# Side-chain swaps in a minibinder against a flavin reductase like protein

The target is a flavin reductase like domain-containing protein from Bacteroidota.

Target sequence: MKRPWNIISPPVYSLLTYDEQGKVNMNICTYVSAVSMKPKMYSIAIDYTTKTYKNLEKSSKVVLQLLSASNLKVIRKLGKISGKLFDKDRYLNSYNLLQSWKDYNVLKDTCALIELEKKSVVNNHGDHAIFFFDVTGFKTISEKNVLSFQDLVDNRIIL

Starting binder: LSVDDLDPDFRRRIDALAAEYQRRIGVRSITYRYFRNPAGKPVVLFEVRGPSSDMDALDEFFDRLLDLFEPTPIYFFIYYRQ

Predicted starting complex, target first:
């Protein structure tokens, strides 16, 4: 029997951030919620130990990417290869997996792009900080084939 | 679990693949561990040591590992170390 928080398979996002050298970083995240209509706001829980968290200490402008089934191959690699020597920015550029949207280098073939500006962070005793963002722009690309958490499990990308 | 608990034929295929791509990627070593993670899933963790000189070879190694592990219940991951 599934634990309560595993019963519903959430959509899968990637949060695009930039480091100080302007290199792209992307994670896989599912702890994402819309939390206000006016202004439109999102909350995103980010693990304290990640490069995403480190990038968010220095930058407030990011892109939340609602992933599609077409993104599965890309995030399979991003989710299974880690460590200091794996240059995600070089990989994404070398295989022509990015496109321009506004001033960002975003994934091709996503379901939606959501420009966010960090407004606050709540630290807590758990393993994730909760960041709150205002929506500053968006683009809906496809309402179909949203990548699900179950798709990640089925493809053994995560536990 | 340890690598000695892997099916011998499967282990020989892993060893051959790791040796081939150690040369082609140009890293000092590729080693691996076999264990159960906290969720009880069987995992092979590849540890790649040394700077990579060939991103295409790394990508090919990854694709070959996907094919090798697909018919098994075993998860794999790759971690780069100094």
């Amino acid at each position: 029997m599934k634990r309560p928080w595993n019963i519903i398979s959430p959509p899968v996002y990637s949060l695009l951030t930039y480091d100080e050298q302007g290199k792209v970083n992307m994670n896989i995240c599912t702890y994402v919620s819309a939390v206000s209509m006016k202004p439109k706001m999102y909350s995103i829980a980010i693990d304290y130990t990640t490069k995403t968290y480190k990038n968010l200490e220095k930058s407030s402008k990011v892109v939340l990417q609602l992933l599609s089934a077409s993104n599965l191959k890309v995030i399979r690699k991003l989710g299974k290869i880690s460590g200091k020597l794996f240059d995600k920015d070089r990989y994404l550029n070398s295989y022509n997996l990015l496109q321009s949207w506004k001033d960002y280098n975003v994934l091709k073939d996503t379901c939606a792009l959501i420009e966010l500006e960090k407004k606050s962070v709540v630290n807590n005793h758990g393993d994730h900080a909760i960041f709150f963002f205002d929506v500053t722009g968006f683009k809906t690309i496809s309402e179909k084939n949203v990548l699900s958490f179950q798709d990640l499990v089925d493809n053994r990308i995560i536990l | 679990l340890s690598v000695d608990d892997l099916d011998p034929d499967f282990r020989r295929r892993i060893d051959a693949l790791a040796a081939e791509y150690q040369r082609r990627i140009g890293v000092r070593s590729i080693t691996y561990r076999y264990f159960r993670n906290p969720a009880g899933k069987p995992v092979v963790l590849f540890e790649v040591r040394g700077p990579s000189s060939d991103m295409d070879a790394l990508d090919e190694f990854f694709d070959r590992l996907l094919d090798l592990f697909e018919p098994t219940p075993i998860y794999f991951f790759i971690y780069y170390r100094q």

Every structure and every effect on binding described here was computed, not measured.

## The binder's second helix and third strand

The first mutant carried F62Q, in the binder's second helix, where Phe62 lay against the target's Arg76, Lys77, Lys80 and Ile81. It ranked worse than the starting design, which remained the baseline. No reliable pose emerged, so the glutamine's contacts are unknown. Arginine and lysine have long hydrocarbon stems beneath their charges, and these probably suited a broad aromatic ring better than a polar amide.

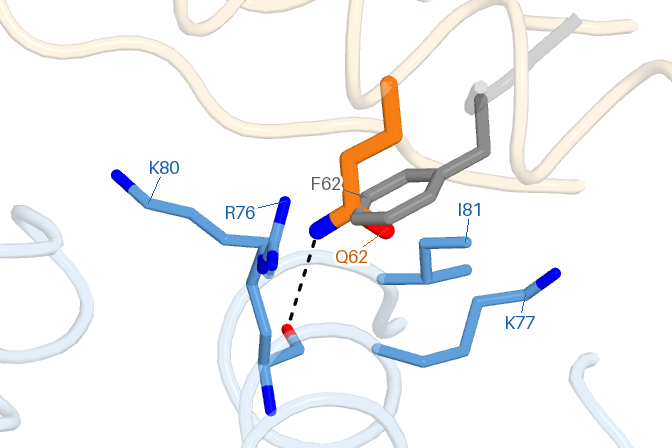
F62Q beside target Arg76, Lys77, Lys80 and Ile81, with the old side chain gray, the new one orange and target residues blue. Here and below, any dashes link polar atoms that lie close in one sampled model; the discussion ignores those that don't recur across predictions.

Next came I78F, in the third strand. The binder's Ile78 paired its backbone with those of target Lys80 and Ser82 and rested against Ile81. This swap also ranked worse, and the mutant could not be placed with confidence. Isoleucine is branched close to the backbone and favors strands, whereas a phenyl ring may have been too bulky where the chains run so close.

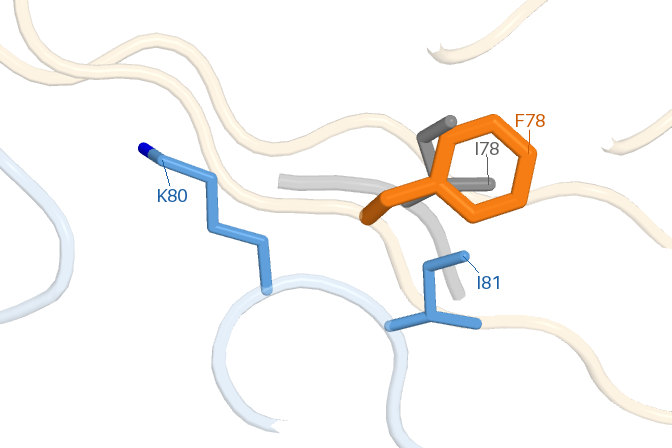
I78F with target Lys80 and Ile81.

F69D and Y79F were tried together. The backbone of binder Phe69 hydrogen-bonded to target Arg156, while binder Tyr79 lay over target Ser82 and Gly83. The pair ranked below the baseline and gave no trustworthy pose. Replacing a large hydrophobic residue with aspartate might have unsettled the end of the helix, but that cannot be separated from the loss of the tyrosine hydroxyl.

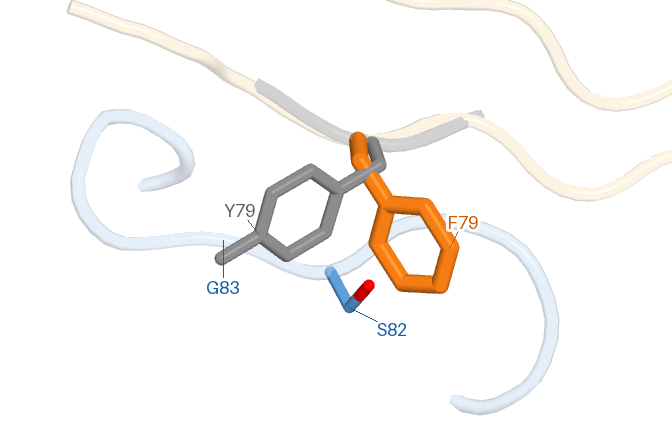
Y79F laid onto the baseline's pose, next to target Ser82 and Gly83.

Y75R replaced a third-strand tyrosine that leaned on target Arg156 and Leu159 and hydrogen-bonded to the Leu159 backbone. The result was a worse ranking. With the mutant's placement uncertain, one can only infer that losing the ring, or bringing a positive charge near target Arg156, was unfavorable.

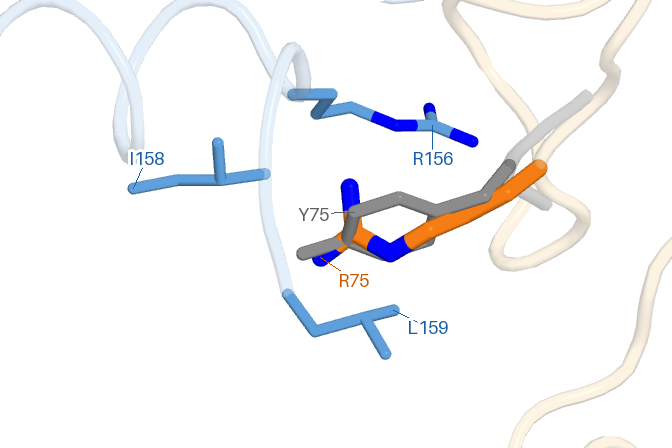
Y75R near target Arg156, Ile158 and Leu159.

## The binder's loops and neighboring strands

The binder's Ala39, a loop residue with no lasting contact with the target, was swapped in A39R. The ranking was essentially unchanged, and the alanine was kept. Arg39 only grazed target Leu159, which suggests that this position was too peripheral for the longer side chain to matter.

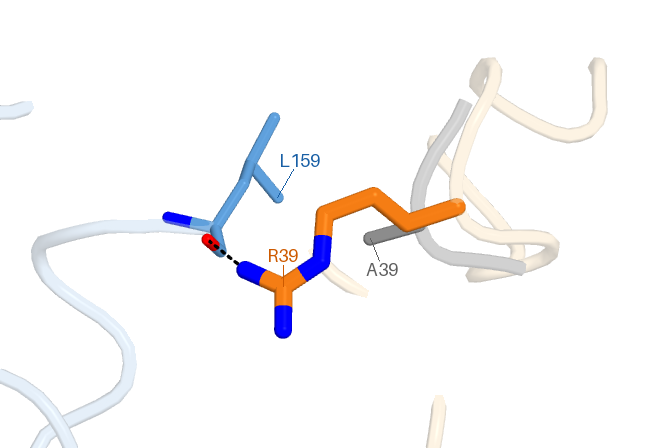
A39R and target Leu159.

Another mutant combined I78S with Y79F, altering the binder residues that covered target Ile81, Ser82 and Gly83. It ranked worse, and no dependable model of the complex resulted. Serine would offer target Ile81 little hydrophobic surface and is a weaker strand former than isoleucine. That is a plausible cause, although neither swap was tested alone.

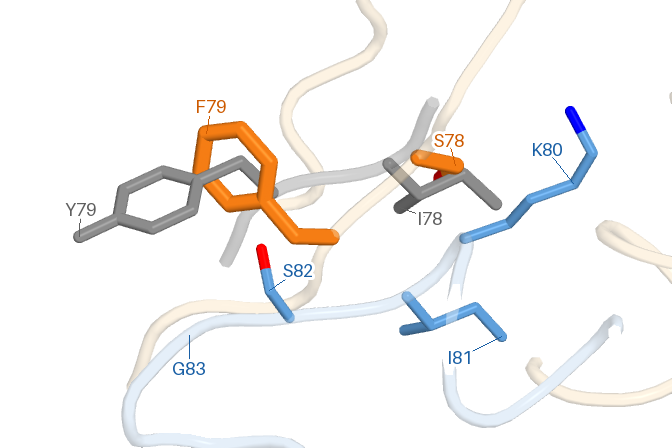
I78S and Y79F laid onto the baseline's pose, with target Lys80, Ile81, Ser82 and Gly83.

S53Y changed a serine in the loop before the binder's second helix, which had made no consistent contact with the target. This mutant ranked far better and became the baseline. Tyr53 hydrogen-bonded to the backbone of target Asp87. Elsewhere, binder Phe76 settled against target Lys80, and binder Tyr80 drew away from target Ile81. Tyrosine probably bridged a gap too wide for serine, adding an anchor on the target loop.

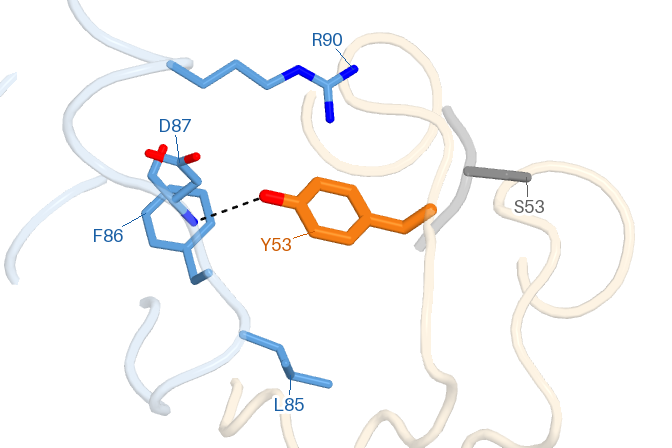
S53Y with target Leu85, Phe86, Asp87 and Arg90.

With Tyr53 in place, N37L and F76Y were introduced together. Binder Asn37, in the first strand, had only brushed target Leu159, while binder Phe76 met target Lys80 through both packing and a backbone hydrogen bond. The combination ranked worse and was dropped. Leu37 packed against Leu159, and Tyr76 kept the old contacts. Binder Lys41 and Asp59 gained hydrogen bonds to the target's Leu159 backbone and Tyr91, respectively. However, Asp59 stopped packing against target Lys77, and binder Phe62 traded target Arg76 and Lys80 for Phe86. The disturbed helix packing may have outweighed the gains, but neither swap can be singled out.

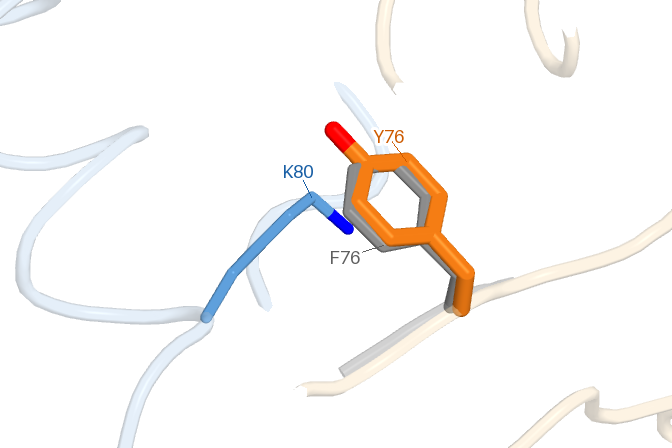
F76Y beside target Lys80.

## Around the target's Phe86 and Tyr95

Y80L altered a binder strand residue that paired with the backbone of target Ser82 and touched Leu85 and Phe86. The mutant ranked far better, so Leu80 was carried forward with Tyr53. Leucine preserved those contacts, and binder Tyr53 now packed against target Leu85 and hydrogen-bonded to its backbone, although binder Tyr75 lost its packing with target Leu159. A compact aliphatic side chain may have satisfied this hydrophobic patch while leaving room for Tyr53 to approach.

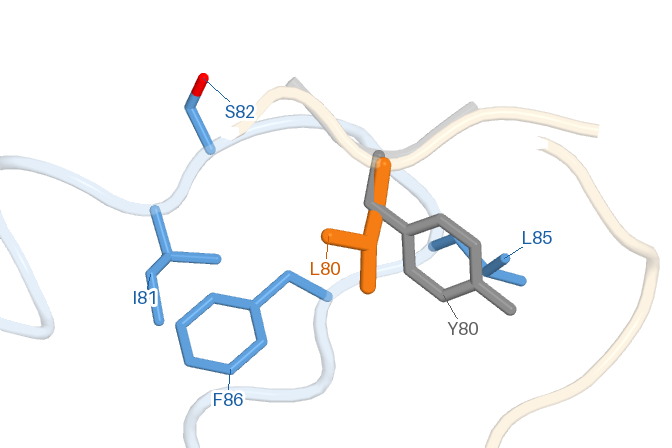
Y80L among target Ile81, Ser82, Leu85 and Phe86.

The next mutant made two swaps in the second helix, D59I and L66Q. Binder Asp59 had formed a salt bridge with target Lys77 and lain against both it and Tyr95, while binder Leu66 touched target Arg76. Together they ranked better, and both joined the baseline. Ile59 gave up the salt bridge but nestled among target Lys77, Tyr91 and Tyr95, and Gln66 stayed on Arg76. Binder Tyr75 regained its packing with target Leu159, while the backbone of binder Phe76 lost its bond to target Lys80. Hydrophobic contact with the tyrosines was perhaps worth more than the charge pair, though the glutamine could also have contributed.

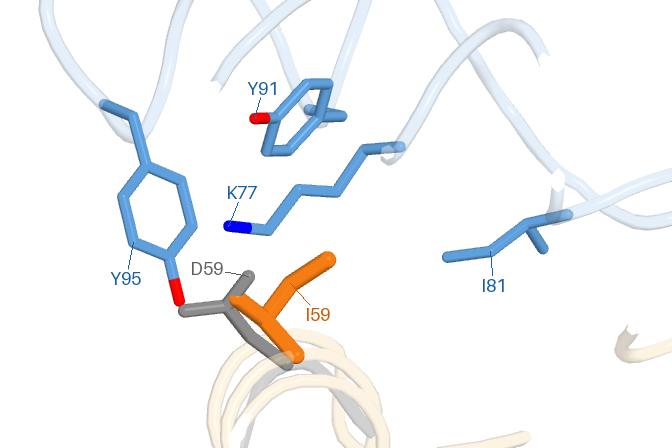
D59I with target Lys77, Ile81, Tyr91 and Tyr95.

M55W enlarged a binder helix residue that sat against target Phe86, Arg90 and Tyr91. It ranked worse than the baseline. Trp55 kept those partners, reached target Tyr95 and hydrogen-bonded to the backbone of target Asp87, but its neighbors rearranged. Binder Ile59 left target Tyr91 and Tyr95 for Phe86, and binder Asp56 exchanged its hydrogen bond to Tyr95 for a salt bridge with Arg90. The rigid indole seems to have made its contacts at the expense of those around it.

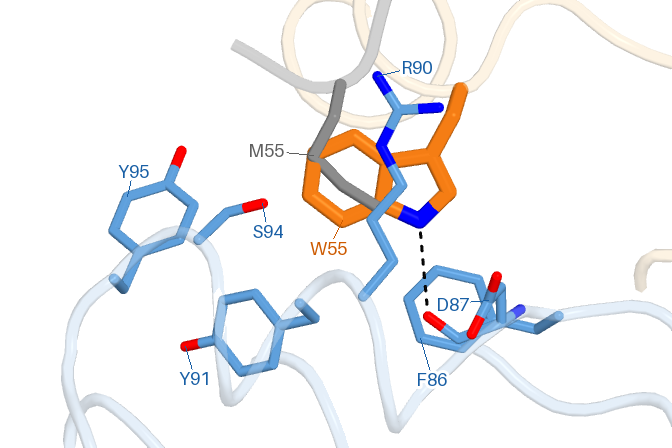
M55W with target Phe86, Asp87, Arg90, Tyr91 and Tyr95.

M55W was then paired with L58V. In the baseline, binder Met55 and Leu58 both touched target Phe86, with the methionine also reaching Arg90 and Tyr91. This time the ranking was far worse. Trp55 again bonded to the target's Asp87 backbone amid a similar rearrangement, Val58 had no stable contact with the target, and binder Leu80 came off target Leu85. Since the pair fared worse than M55W alone, valine likely added a penalty by being too short to reach Phe86.

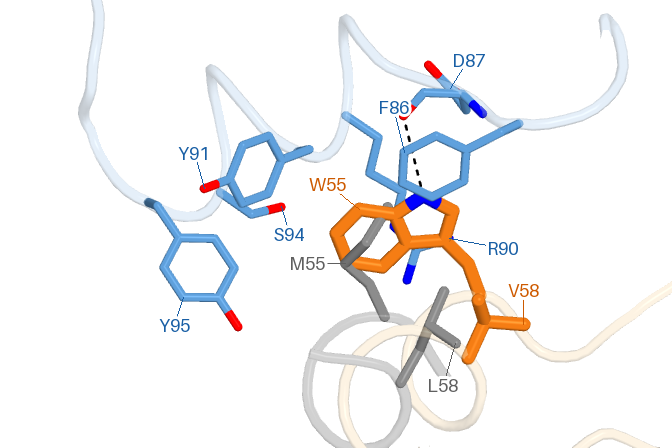
M55W and L58V facing target Phe86, Asp87, Arg90, Tyr91 and Tyr95.

## The backbone pairing at the target's Ser82

I78Y returned to the binder isoleucine that rested on target Ile81, between its backbone bonds to Lys80 and Ser82. The mutant ranked far worse. Tyr78 retained both the backbone pairing and the contact with Ile81, so the contacts hardly explain so large a drop. Strain from fitting a ring into a tight space would be consistent with the earlier I78F result.

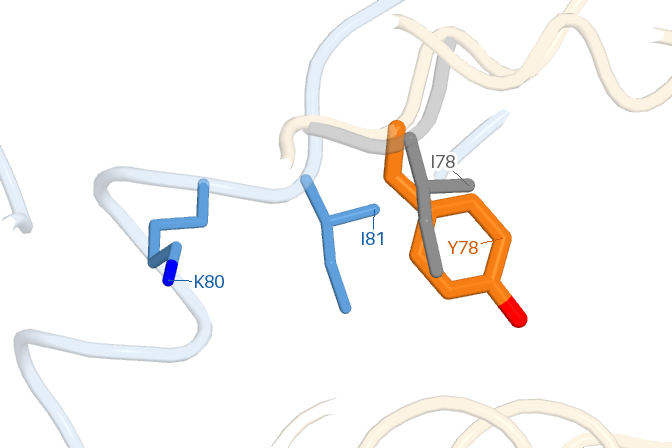
I78Y beside target Lys80 and Ile81.

In L80H, histidine took the place of the binder leucine that covered target Leu85 and Phe86 and paired with Ser82. It ranked worse, and leucine stayed. His80 held the backbone pairing and Leu85 but lost Phe86, and binder Tyr53 no longer packed against Leu85. The polar imidazole was probably a poorer match for this greasy surface.

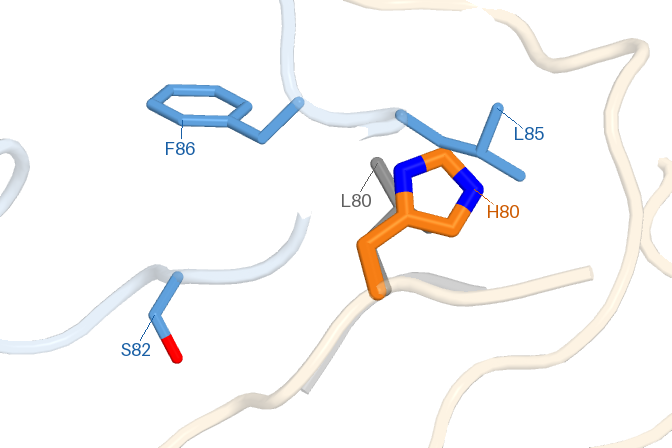
L80H with target Ser82, Leu85 and Phe86.

Y79D exchanged the binder ring lying over target Ser82 and Gly83 for a short acidic side chain. The mutant ranked about level with the baseline and was not adopted. Asp79 hydrogen-bonded to Ser82, while binder Tyr75 and Phe77 picked up target Ile158 and Ile157, respectively. These gains may have offset the lost ring packing.

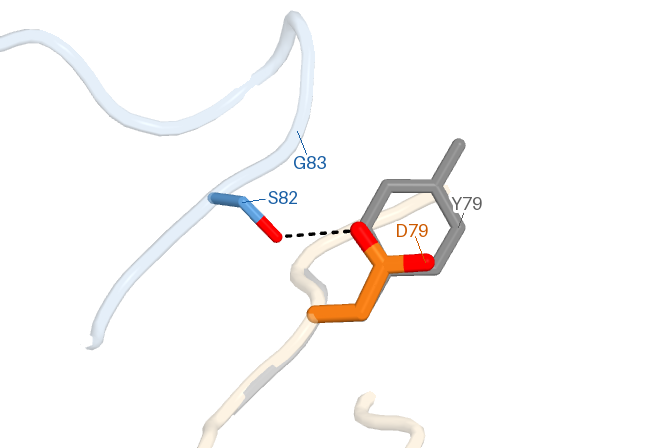
Y79D next to target Ser82 and Gly83.

## The interface as a whole

The best design carried S53Y, D59I, L66Q and Y80L. It ranked far better than the start, and its interface was predicted with confidence.

Final binder: LSVDDLDPDFRRRIDALAAEYQRRIGVRSITYRYFRNPAGKPVVLFEVRGPSYDMDALIEFFDRLQDLFEPTPIYFFIYLRQ

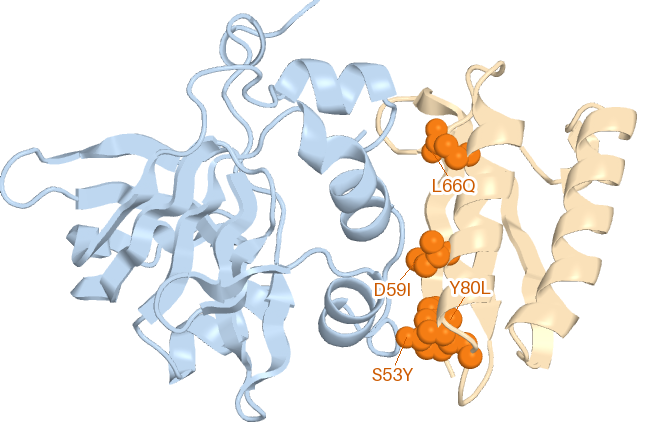
The final complex, with the target pale blue, the binder pale orange and the side chains that differ from the start as orange spheres.

The predictions favor a binder whose third strand pairs with the target backbone at Lys80 and Ser82. That strand did best with aliphatic side chains: isoleucine at position 78 against target Ile81, and leucine at 80 against target Leu85 and Phe86. Position 79 was more forgiving, accepting tyrosine or aspartate. On either side, tyrosines were preferred at binder position 53, reaching the target backbone at Leu85 and Asp87, and at 75, lying against target Arg156 and Leu159.

Along the binder's helix, the favored pattern is Phe62 over the stems of the target's basic residues, Met55 and Leu58 on target Phe86, and Ile59 (tested only alongside Gln66) against target Tyr91 and Tyr95. Polar contacts frame these, from binder Asp56 to target Tyr95, from binder Asp63 to target Lys77, and from the backbone at the helix end to target Arg156.

The rankings argue against aromatic rings at binder position 78, glutamine at 62, arginine at 75, histidine or tyrosine at 80, and tryptophan at 55, especially with a shorter residue at 58. Added bulk improved predicted binding where it reached unused target backbone, but not at positions 55 and 78, which were already packed against the target.